The target is an EthD domain-containing protein from Mycobacteriales.

Target sequence: MSAAVLFAWSSPTSQETDAEFNQWYDTVHAPQVKEAIGTEVRLNRYLLSEPNADNAATVPRYLAVYEFSDTDVATAHAALMGAFKGRKFDMSPTIDSKAGSMQWYTPVQ

Starting minibinder sequence: MSEEERKEYEKEILKYLEENEDEDPGIKILGELFKKMIETGNGKEFHDKLHEEVENNKAIEEFPDKYAEMLFKLLSSV

Structure prediction before any mutation:
Amino acid sequence: MSAAVLFAWSSPTSQETDAEFNQWYDTVHAPQVKEAIGTEVRLNRYLLSEPNADNAATVPRYLAVYEFSDTDVATAHAALMGAFKGRKFDMSPTIDSKAGSMQWYTPVQ
Amino acid sequence: MSEEERKEYEKEILKYLEENEDEDPGIKILGELFKKMIETGNGKEFHDKLHEEVENNKAIEEFPDKYAEMLFKLLSSV
Repeated sequence: MSAAVLFAWSSPTSQETDAEFNQWYDTVHAPQVKEAIGTEVRLNRYLLSEPNADNAATVPRYLAVYEFSDTDVATAHAALMGAFKGRKFDMSPTIDSKAGSMQWYTPVQ
Repeated sequence: MSEEERKEYEKEILKYLEENEDEDPGIKILGELFKKMIETGNGKEFHDKLHEEVENNKAIEEFPDKYAEMLFKLLSSV
């Protein structure tokens, strides 16, 4: 059972940068986030899929769900902040910083 | 984060950088890159310059601790 979950929303800058964005995310960024937390992190990524096409985004929107097995929210957040301050993240010009958001959750049960 | 929360963080960080820009040309450049990030959504140049300046610029040595969470969120660092 995961002790904490991070929902990390992100988007490329455009449809044209989508392929490069995903390659960077999967091969550079996600490994760096996992390294910052440790080996007990599971990641699954999802593409936002609006049932009503009138609500669909013009640029793809992705959700990364990071599950932390034995790390609480405060500890995982501090580890990510430490990695940020420690220059452990290589950022891509293809990520749109205005489209990002994150939310932290703990199990209800 | 909400659009309102994002704009509040942007204003606060801009104010700090502008208050310190006369101390060092690097801080002035950092402020210019931050404005570019706000306009375009491309934070890579700001991110890279930030980490360069933070290690070597005493005029803003408290900046990473004071604004760390705002910057982390604004740069979509996860």

Every structure and binding effect described here is predicted by computation, not measured.

## Trial 1

Q: Is complex formation favoured or disfavoured by the binder mutations Ser2Asn and Glu55Asp?

A: Neither; predicted binding is about the same, so the starting design remains the baseline. Position 2 makes no steady target contact either way. On helix 3, the shorter Asp55 keeps the salt bridge to target Arg87 but loses glutamate's packing against it.

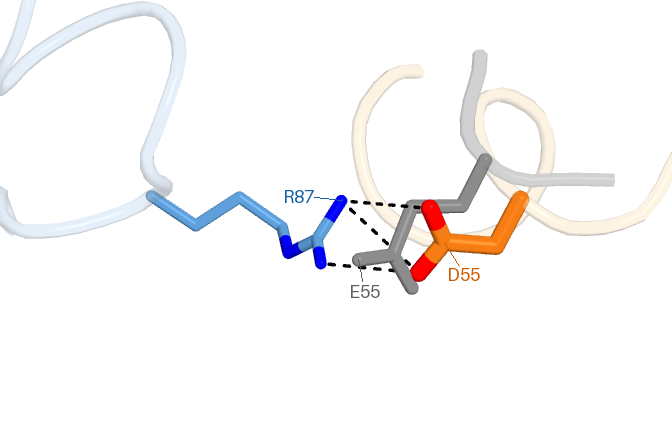
Glu55Asp beside target Arg87, with the old side chain gray, the new one orange and target residues blue. Dashes in these pictures mark polar contacts in a single prediction; a bond that most other predictions lack is treated as absent in the text.

## Trial 2

Q: Do His47Tyr and Ser77Pro help or hurt?

A: They help predicted binding, and both enter the baseline. On helix 3, histidine packed only against target Met91, whereas tyrosine also reaches Phe84 and Phe89 and hydrogen-bonds to the Phe89 backbone. In the binder's tail, Pro77 keeps the backbone hydrogen bond to target His29 and adds packing on Phe84. Both plausibly cover more hydrophobic surface, though their shares cannot be separated.

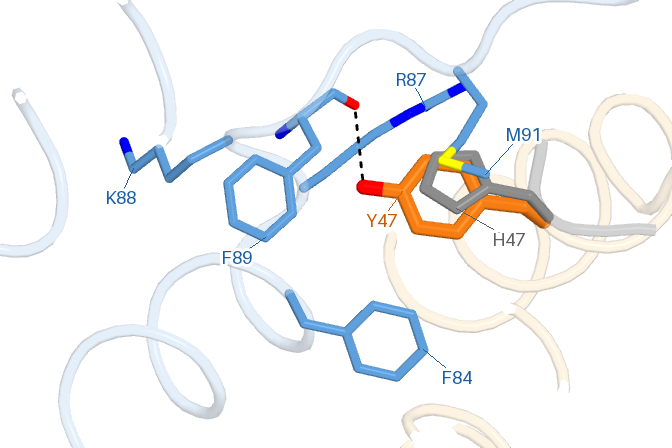
His47Tyr with target Phe84, Arg87, Phe89 and Met91.

## Trial 3

Q: If we swap in Arg6Asp and Gly41Tyr, does the binder hold onto the target any differently?

A: Yes, its predicted hold is far weaker, and the baseline stays. Arg6, on helix 1, packed on target Lys98 and hydrogen-bonded to the Ser97 backbone. Aspartate loses both contacts and sits near target Asp96, where like charges probably repel. In the loop before helix 3, Tyr41 trades glycine's backbone hydrogen bond with target Ser97 for one with Lys98.

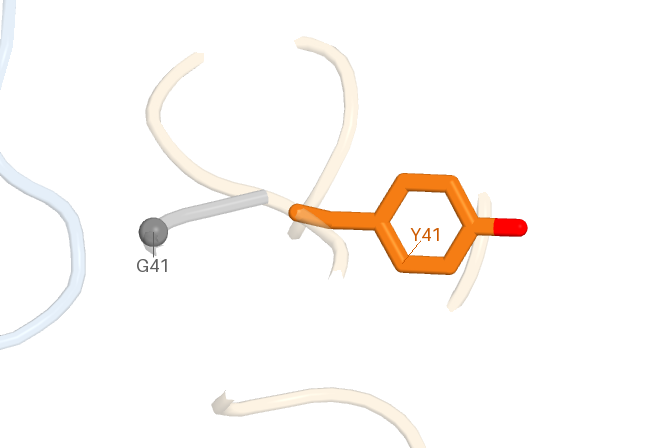
Gly41Tyr, with the old binder laid onto the new pose and no target residue close enough to be drawn.

## Trial 4

Q: Where does Gly43Val with Glu55Asp belong: stronger binder, weaker binder or no change?

A: Stronger binder, by prediction, and both mutations join the baseline. Gly43, on helix 3, had no steady contact, while valine packs against target Met91, Ile95 and Ser97. Asp55 keeps the salt bridge to target Arg87, and binder Tyr47 gains hydrogen bonds to the target's Phe84 and Arg87 backbones. Since the pair containing Glu55Asp was neutral in trial 1, valine's hydrophobic packing is the likelier cause, though it is not tested alone.

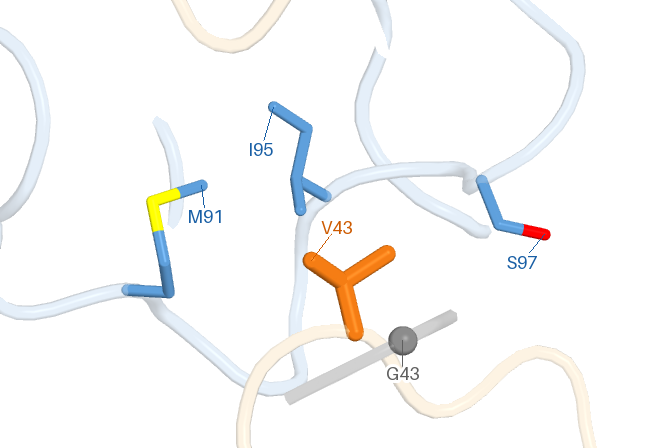
Gly43Val with target Met91, Ile95 and Ser97.

## Trial 5

Q: Do His51Trp and Asp55His strengthen binding to the target?

A: No, predicted binding gets much weaker, and neither is kept. On helix 3, tryptophan extends histidine's packing on target Arg87 to Phe84 and Lys85. However, His55 loses the Arg87 salt bridge, and binder Phe63 lets go of target Lys85. The extra aromatic surface apparently cannot make up for these losses.

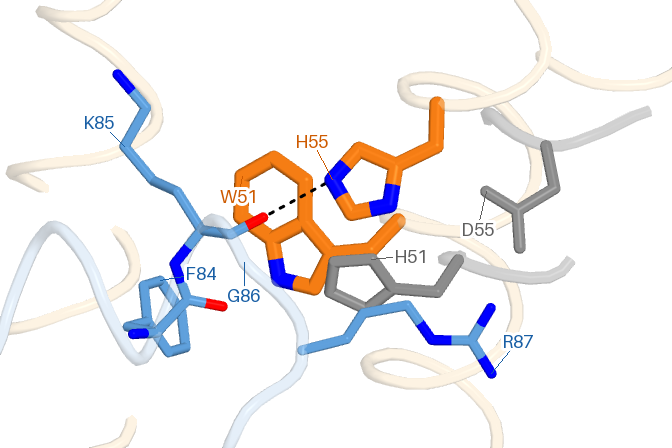
His51Trp and Asp55His with target Phe84, Lys85 and Arg87.

## Trial 6

Q: Do Ile13Val and Ser76Val favour or disfavour the complex?

A: They strongly disfavour it in the prediction, so the baseline stands. Position 13, on helix 1, has no steady target contact before or after. In the tail, Val76 packs on target Gly100, Ser101 and Met102, just as serine did. Binder Val78 loses target Met102 and gains Val33, and Tyr47 loses its hydrogen bond to target Arg87. These small shifts do not clearly explain so large a drop.

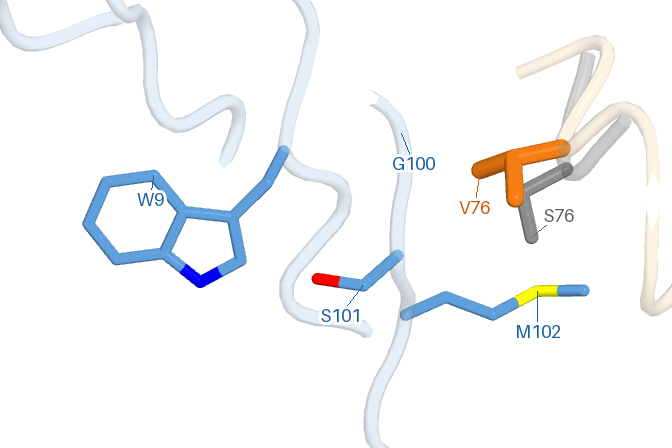
Ser76Val with target Gly100, Ser101 and Met102.

## Trial 7

Q: Does combining His51Phe with Ser76Val help or hurt?

A: It hurts predicted binding and is set aside. Phe51 keeps the packing on target Arg87 and adds Phe84. This time Val76 leaves target Gly100, Ser101 and Met102 for Phe84, Phe89 and Met91, while binder Val43 loses target Ile95 and Ser97. Both designs with Val76 fall behind, hinting that a branched side chain suits this part of the tail poorly.

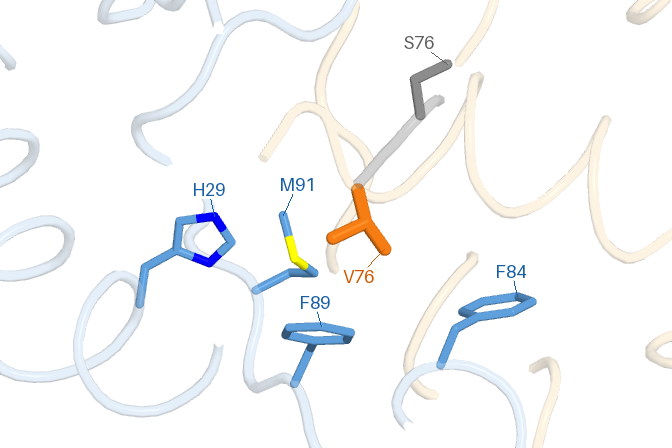
Ser76Val with target His29, Phe84, Phe89 and Met91, the old binder laid onto the new pose.

## Trial 8

Q: With His51Gln and Glu69Ala swapped in, does the binder's grip change?

A: Yes, the modelled grip is much looser, and the baseline is retained. Gln51 still packs on target Arg87 and adds a hydrogen bond to its backbone, while binder Tyr47 loses its own bond there. On helix 4, Ala69 touches target Met81 as glutamate did. Binder Val43 loses target Ile95 and Ser97, so the cost may lie in disturbed neighbouring contacts.

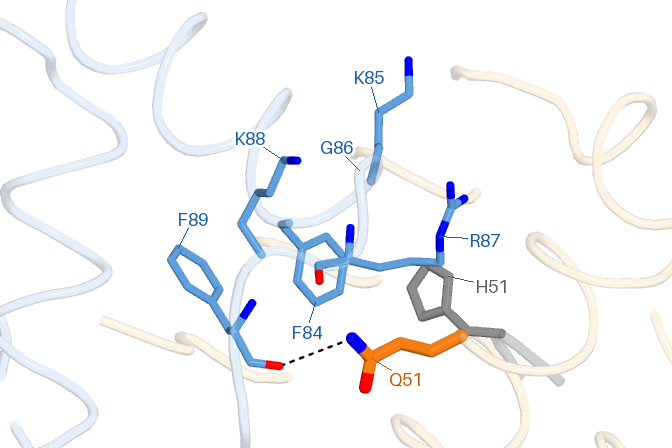
His51Gln with target Phe84, Arg87 and nearby residues.

## Trial 9

Q: Do Tyr47His and His51Phe make a stronger binder, a weaker one or no difference?

A: A much weaker one is predicted, and both are dropped. His47 retains only target Met91, giving up tyrosine's packing on Phe84, Arg87 and Phe89 and both hydrogen bonds. Phe51 spreads from target Arg87 onto Phe84 and Lys85. The drop is larger than with Phe51 in trial 7, consistent with Tyr47 mattering, although the partner mutations differ.

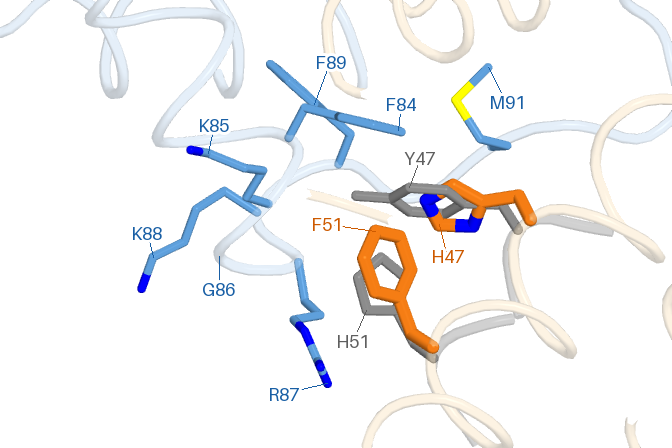
Tyr47His and His51Phe with target Phe84, Lys85, Arg87, Phe89 and Met91.

## Trial 10

Q: Is binding strengthened by Tyr47Phe and Glu69Lys?

A: No, it is predicted to weaken greatly, leaving the baseline unchanged. Phe47 still packs on target Phe84 and Met91 but loses Arg87 and Phe89, and without a hydroxyl it makes neither hydrogen bond. Lys69 packs on target Met81 as glutamate did. The hydroxyl may anchor the ring, though the charge reversal at 69 could also contribute.

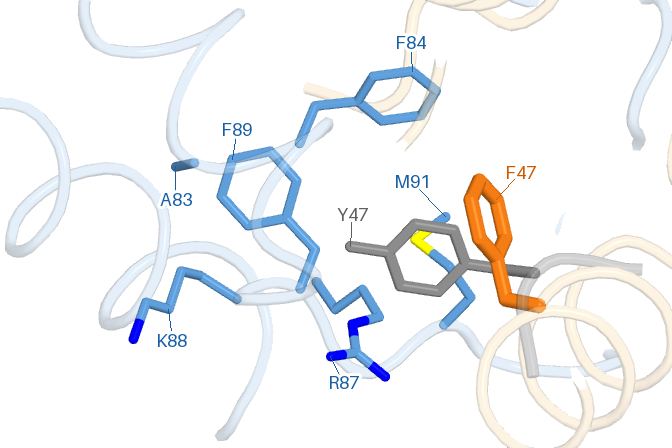
Tyr47Phe with target Phe84, Arg87, Phe89 and Met91.

## Trial 11

Q: Is complex formation favoured or disfavoured by Asp65Thr and Ala68Lys?

A: Heavily disfavoured, as modelled, so neither is carried forward. Both positions lie on helix 4, facing target Lys85. Threonine loses aspartate's salt bridge to it, and Lys68 only grazes it where alanine packed against it. Removing a negative charge and adding a positive one beside a lysine is probably a poor electrostatic match.

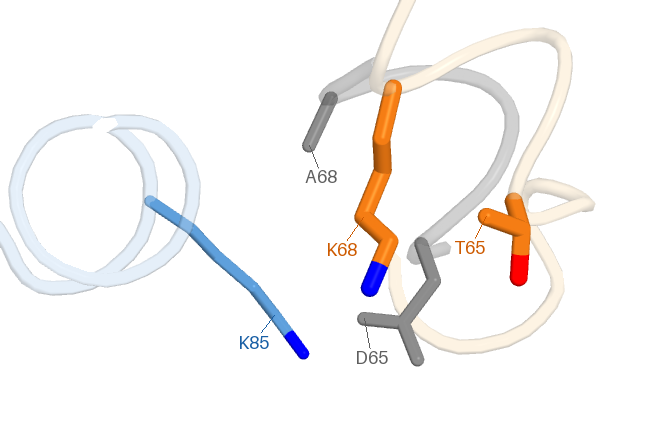
Asp65Thr and Ala68Lys with target Lys85.

## Trial 12

Q: Are Gly41Lys and Pro77Met a help or a hindrance?

A: A large hindrance to predicted binding; the baseline stays. Gly41 only brushed target Ile95 and Ser97, whereas lysine packs on Lys98 and forms a backbone hydrogen bond to Ser97. Met77 keeps proline's contacts with target His29, Phe84 and Met91 and adds Phe89. Yet binder Val43 loses target Ile95, and Val78 loses Leu80. Glycine's flexibility or proline's rigidity may help seat these neighbours.

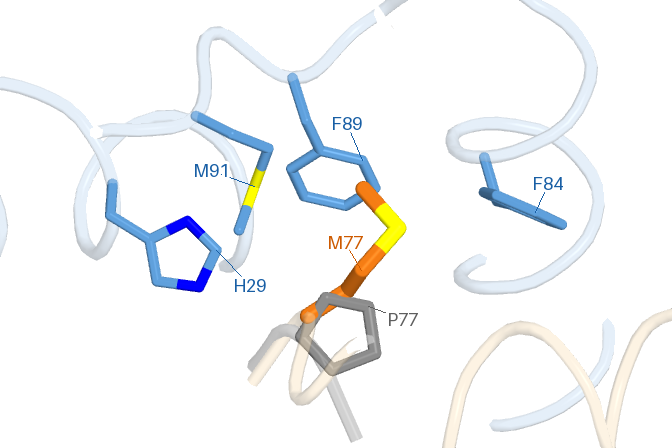
Pro77Met with target His29, Phe84, Phe89 and Met91.

## Trial 13

Q: If we swap in Tyr47Ile and Asp65Gln, does the binder hold on differently?

A: Yes, it is expected to hold far less well, and both are discarded. Ile47 packs only on target Phe84 and Met91, lacking tyrosine's reach and hydrogen bonds. Gln65 replaces the salt bridge to target Lys85 with a hydrogen bond, and binder Phe63 loses its contacts with that lysine. Either loss could account for the result.

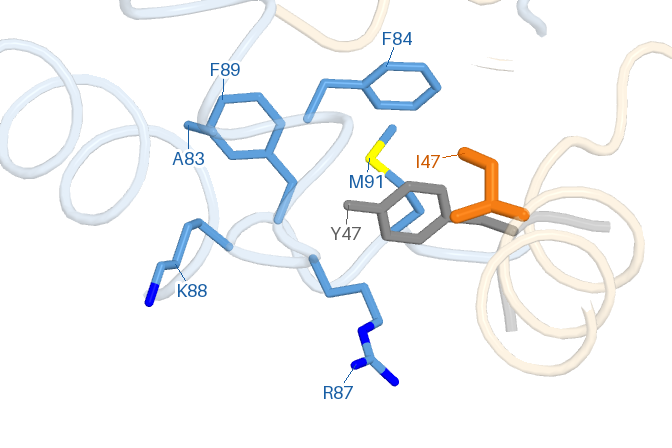
Tyr47Ile with target Phe84, Arg87, Phe89 and Met91.

## Trial 14

Q: Which bin fits Leu74His with Val78Met: stronger binder, weaker binder or no change?

A: Weaker binder, by a wide predicted margin, so the baseline holds. Position 74, on helix 4, makes only glancing contact with the target either way. The terminal Val78 packed against target Leu6, Ala8, Leu80 and Met102; methionine loses Ala8 but adds Val33, Phe89 and a backbone hydrogen bond to His29. These contacts leave the drop unexplained. Methionine may fit the pocket less neatly, or histidine may disturb the binder's own packing.

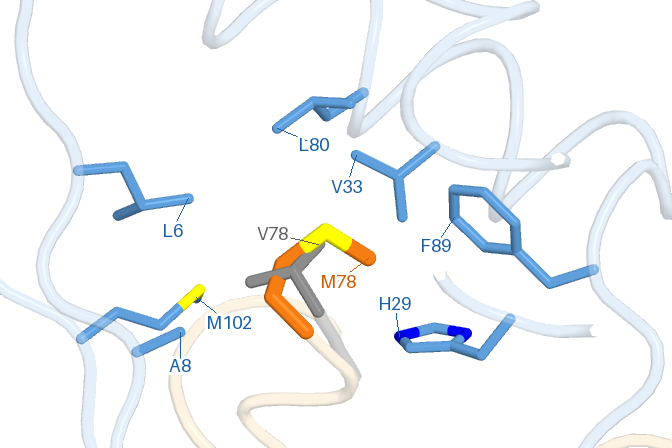
Val78Met with target Leu6, Ala8, Val33, Leu80, Phe89 and Met102.

## Trial 15

Q: Do Tyr47Met and Leu75Arg strengthen binding?

A: No, computed binding is much weaker, and neither is adopted. Met47 keeps only target Phe84 and makes no hydrogen bonds. On helix 4, Leu75 had little contact, while arginine packs on target Ser97 and Lys98, bringing positive charges together. Binder Arg6 loses its packing on that lysine, and Val43 loses target Met91 and Ile95. Both mutations may carry a cost.

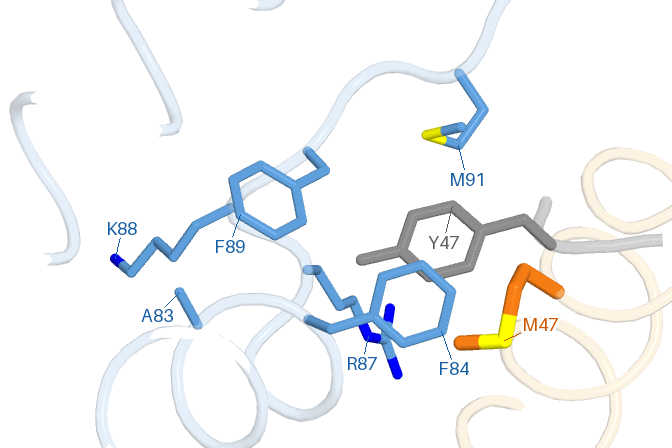
Tyr47Met with target Phe84, Arg87, Phe89 and Met91.

## Trial 16

Q: Does Tyr47Met with Glu69Phe favour or disfavour the complex?

A: It is predicted to disfavour it sharply, and the baseline is unchanged. Met47 again packs only on target Phe84. Phe69 keeps target Met81 and adds His77, but binder Phe63 loses target Lys85. Two poor results with different partners suggest that methionine cannot stand in for tyrosine.

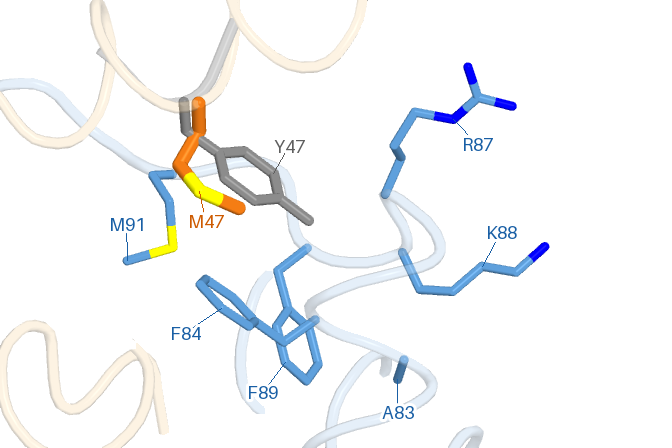
Tyr47Met with target Phe84, Arg87, Phe89 and Met91.

## The best design

The best design comes from trial 4 and carries Gly43Val, His47Tyr, Glu55Asp and Ser77Pro. It is predicted to bind far better than the starting design, with a confidently modelled interface.

Final sequence: MSEEERKEYEKEILKYLEENEDEDPGIKILGELFKKMIETGNVKEFYDKLHEEVDNNKAIEEFPDKYAEMLFKLLSPV

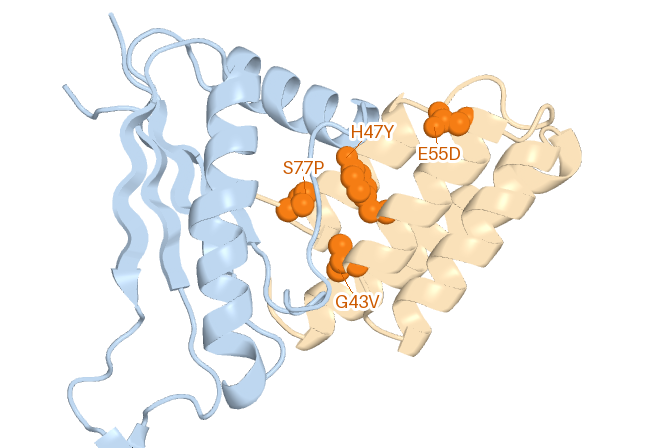
The final complex, with the target pale blue, the binder pale orange and side chains that differ from the start as orange spheres.

## What this target wants

The predictions favour covering the target's hydrophobic patch of Phe84, Phe89 and Met91. Tyrosine at binder position 47 does this while hydrogen-bonding to the target backbone, and every design that replaces it falls far behind. Beside it, a compact hydrophobic valine at 43 reaches target Met91 and Ile95.

In the binder's tail, the favoured residues are a small serine at 76, proline at 77, and valine at 78 in the pocket formed by target Leu6, Ala8, Leu80 and Met102. Binder Leu71 and Phe72 also pack on target Phe84, but are never varied.

Around these contacts, the predictions favour matching charges: an acid at binder position 55 for target Arg87, and aspartate at 65 with a small alanine at 68 for target Lys85. They also favour keeping binder Arg6, Gly41 and His51.

They disfavour losing those salt bridges, placing an acid near target Asp96 or a positive side chain against target Lys85, and adding bulk at binder positions 51, 77 or 78 just to gain contacts. Because mutations always come in pairs, each single-position preference remains an inference.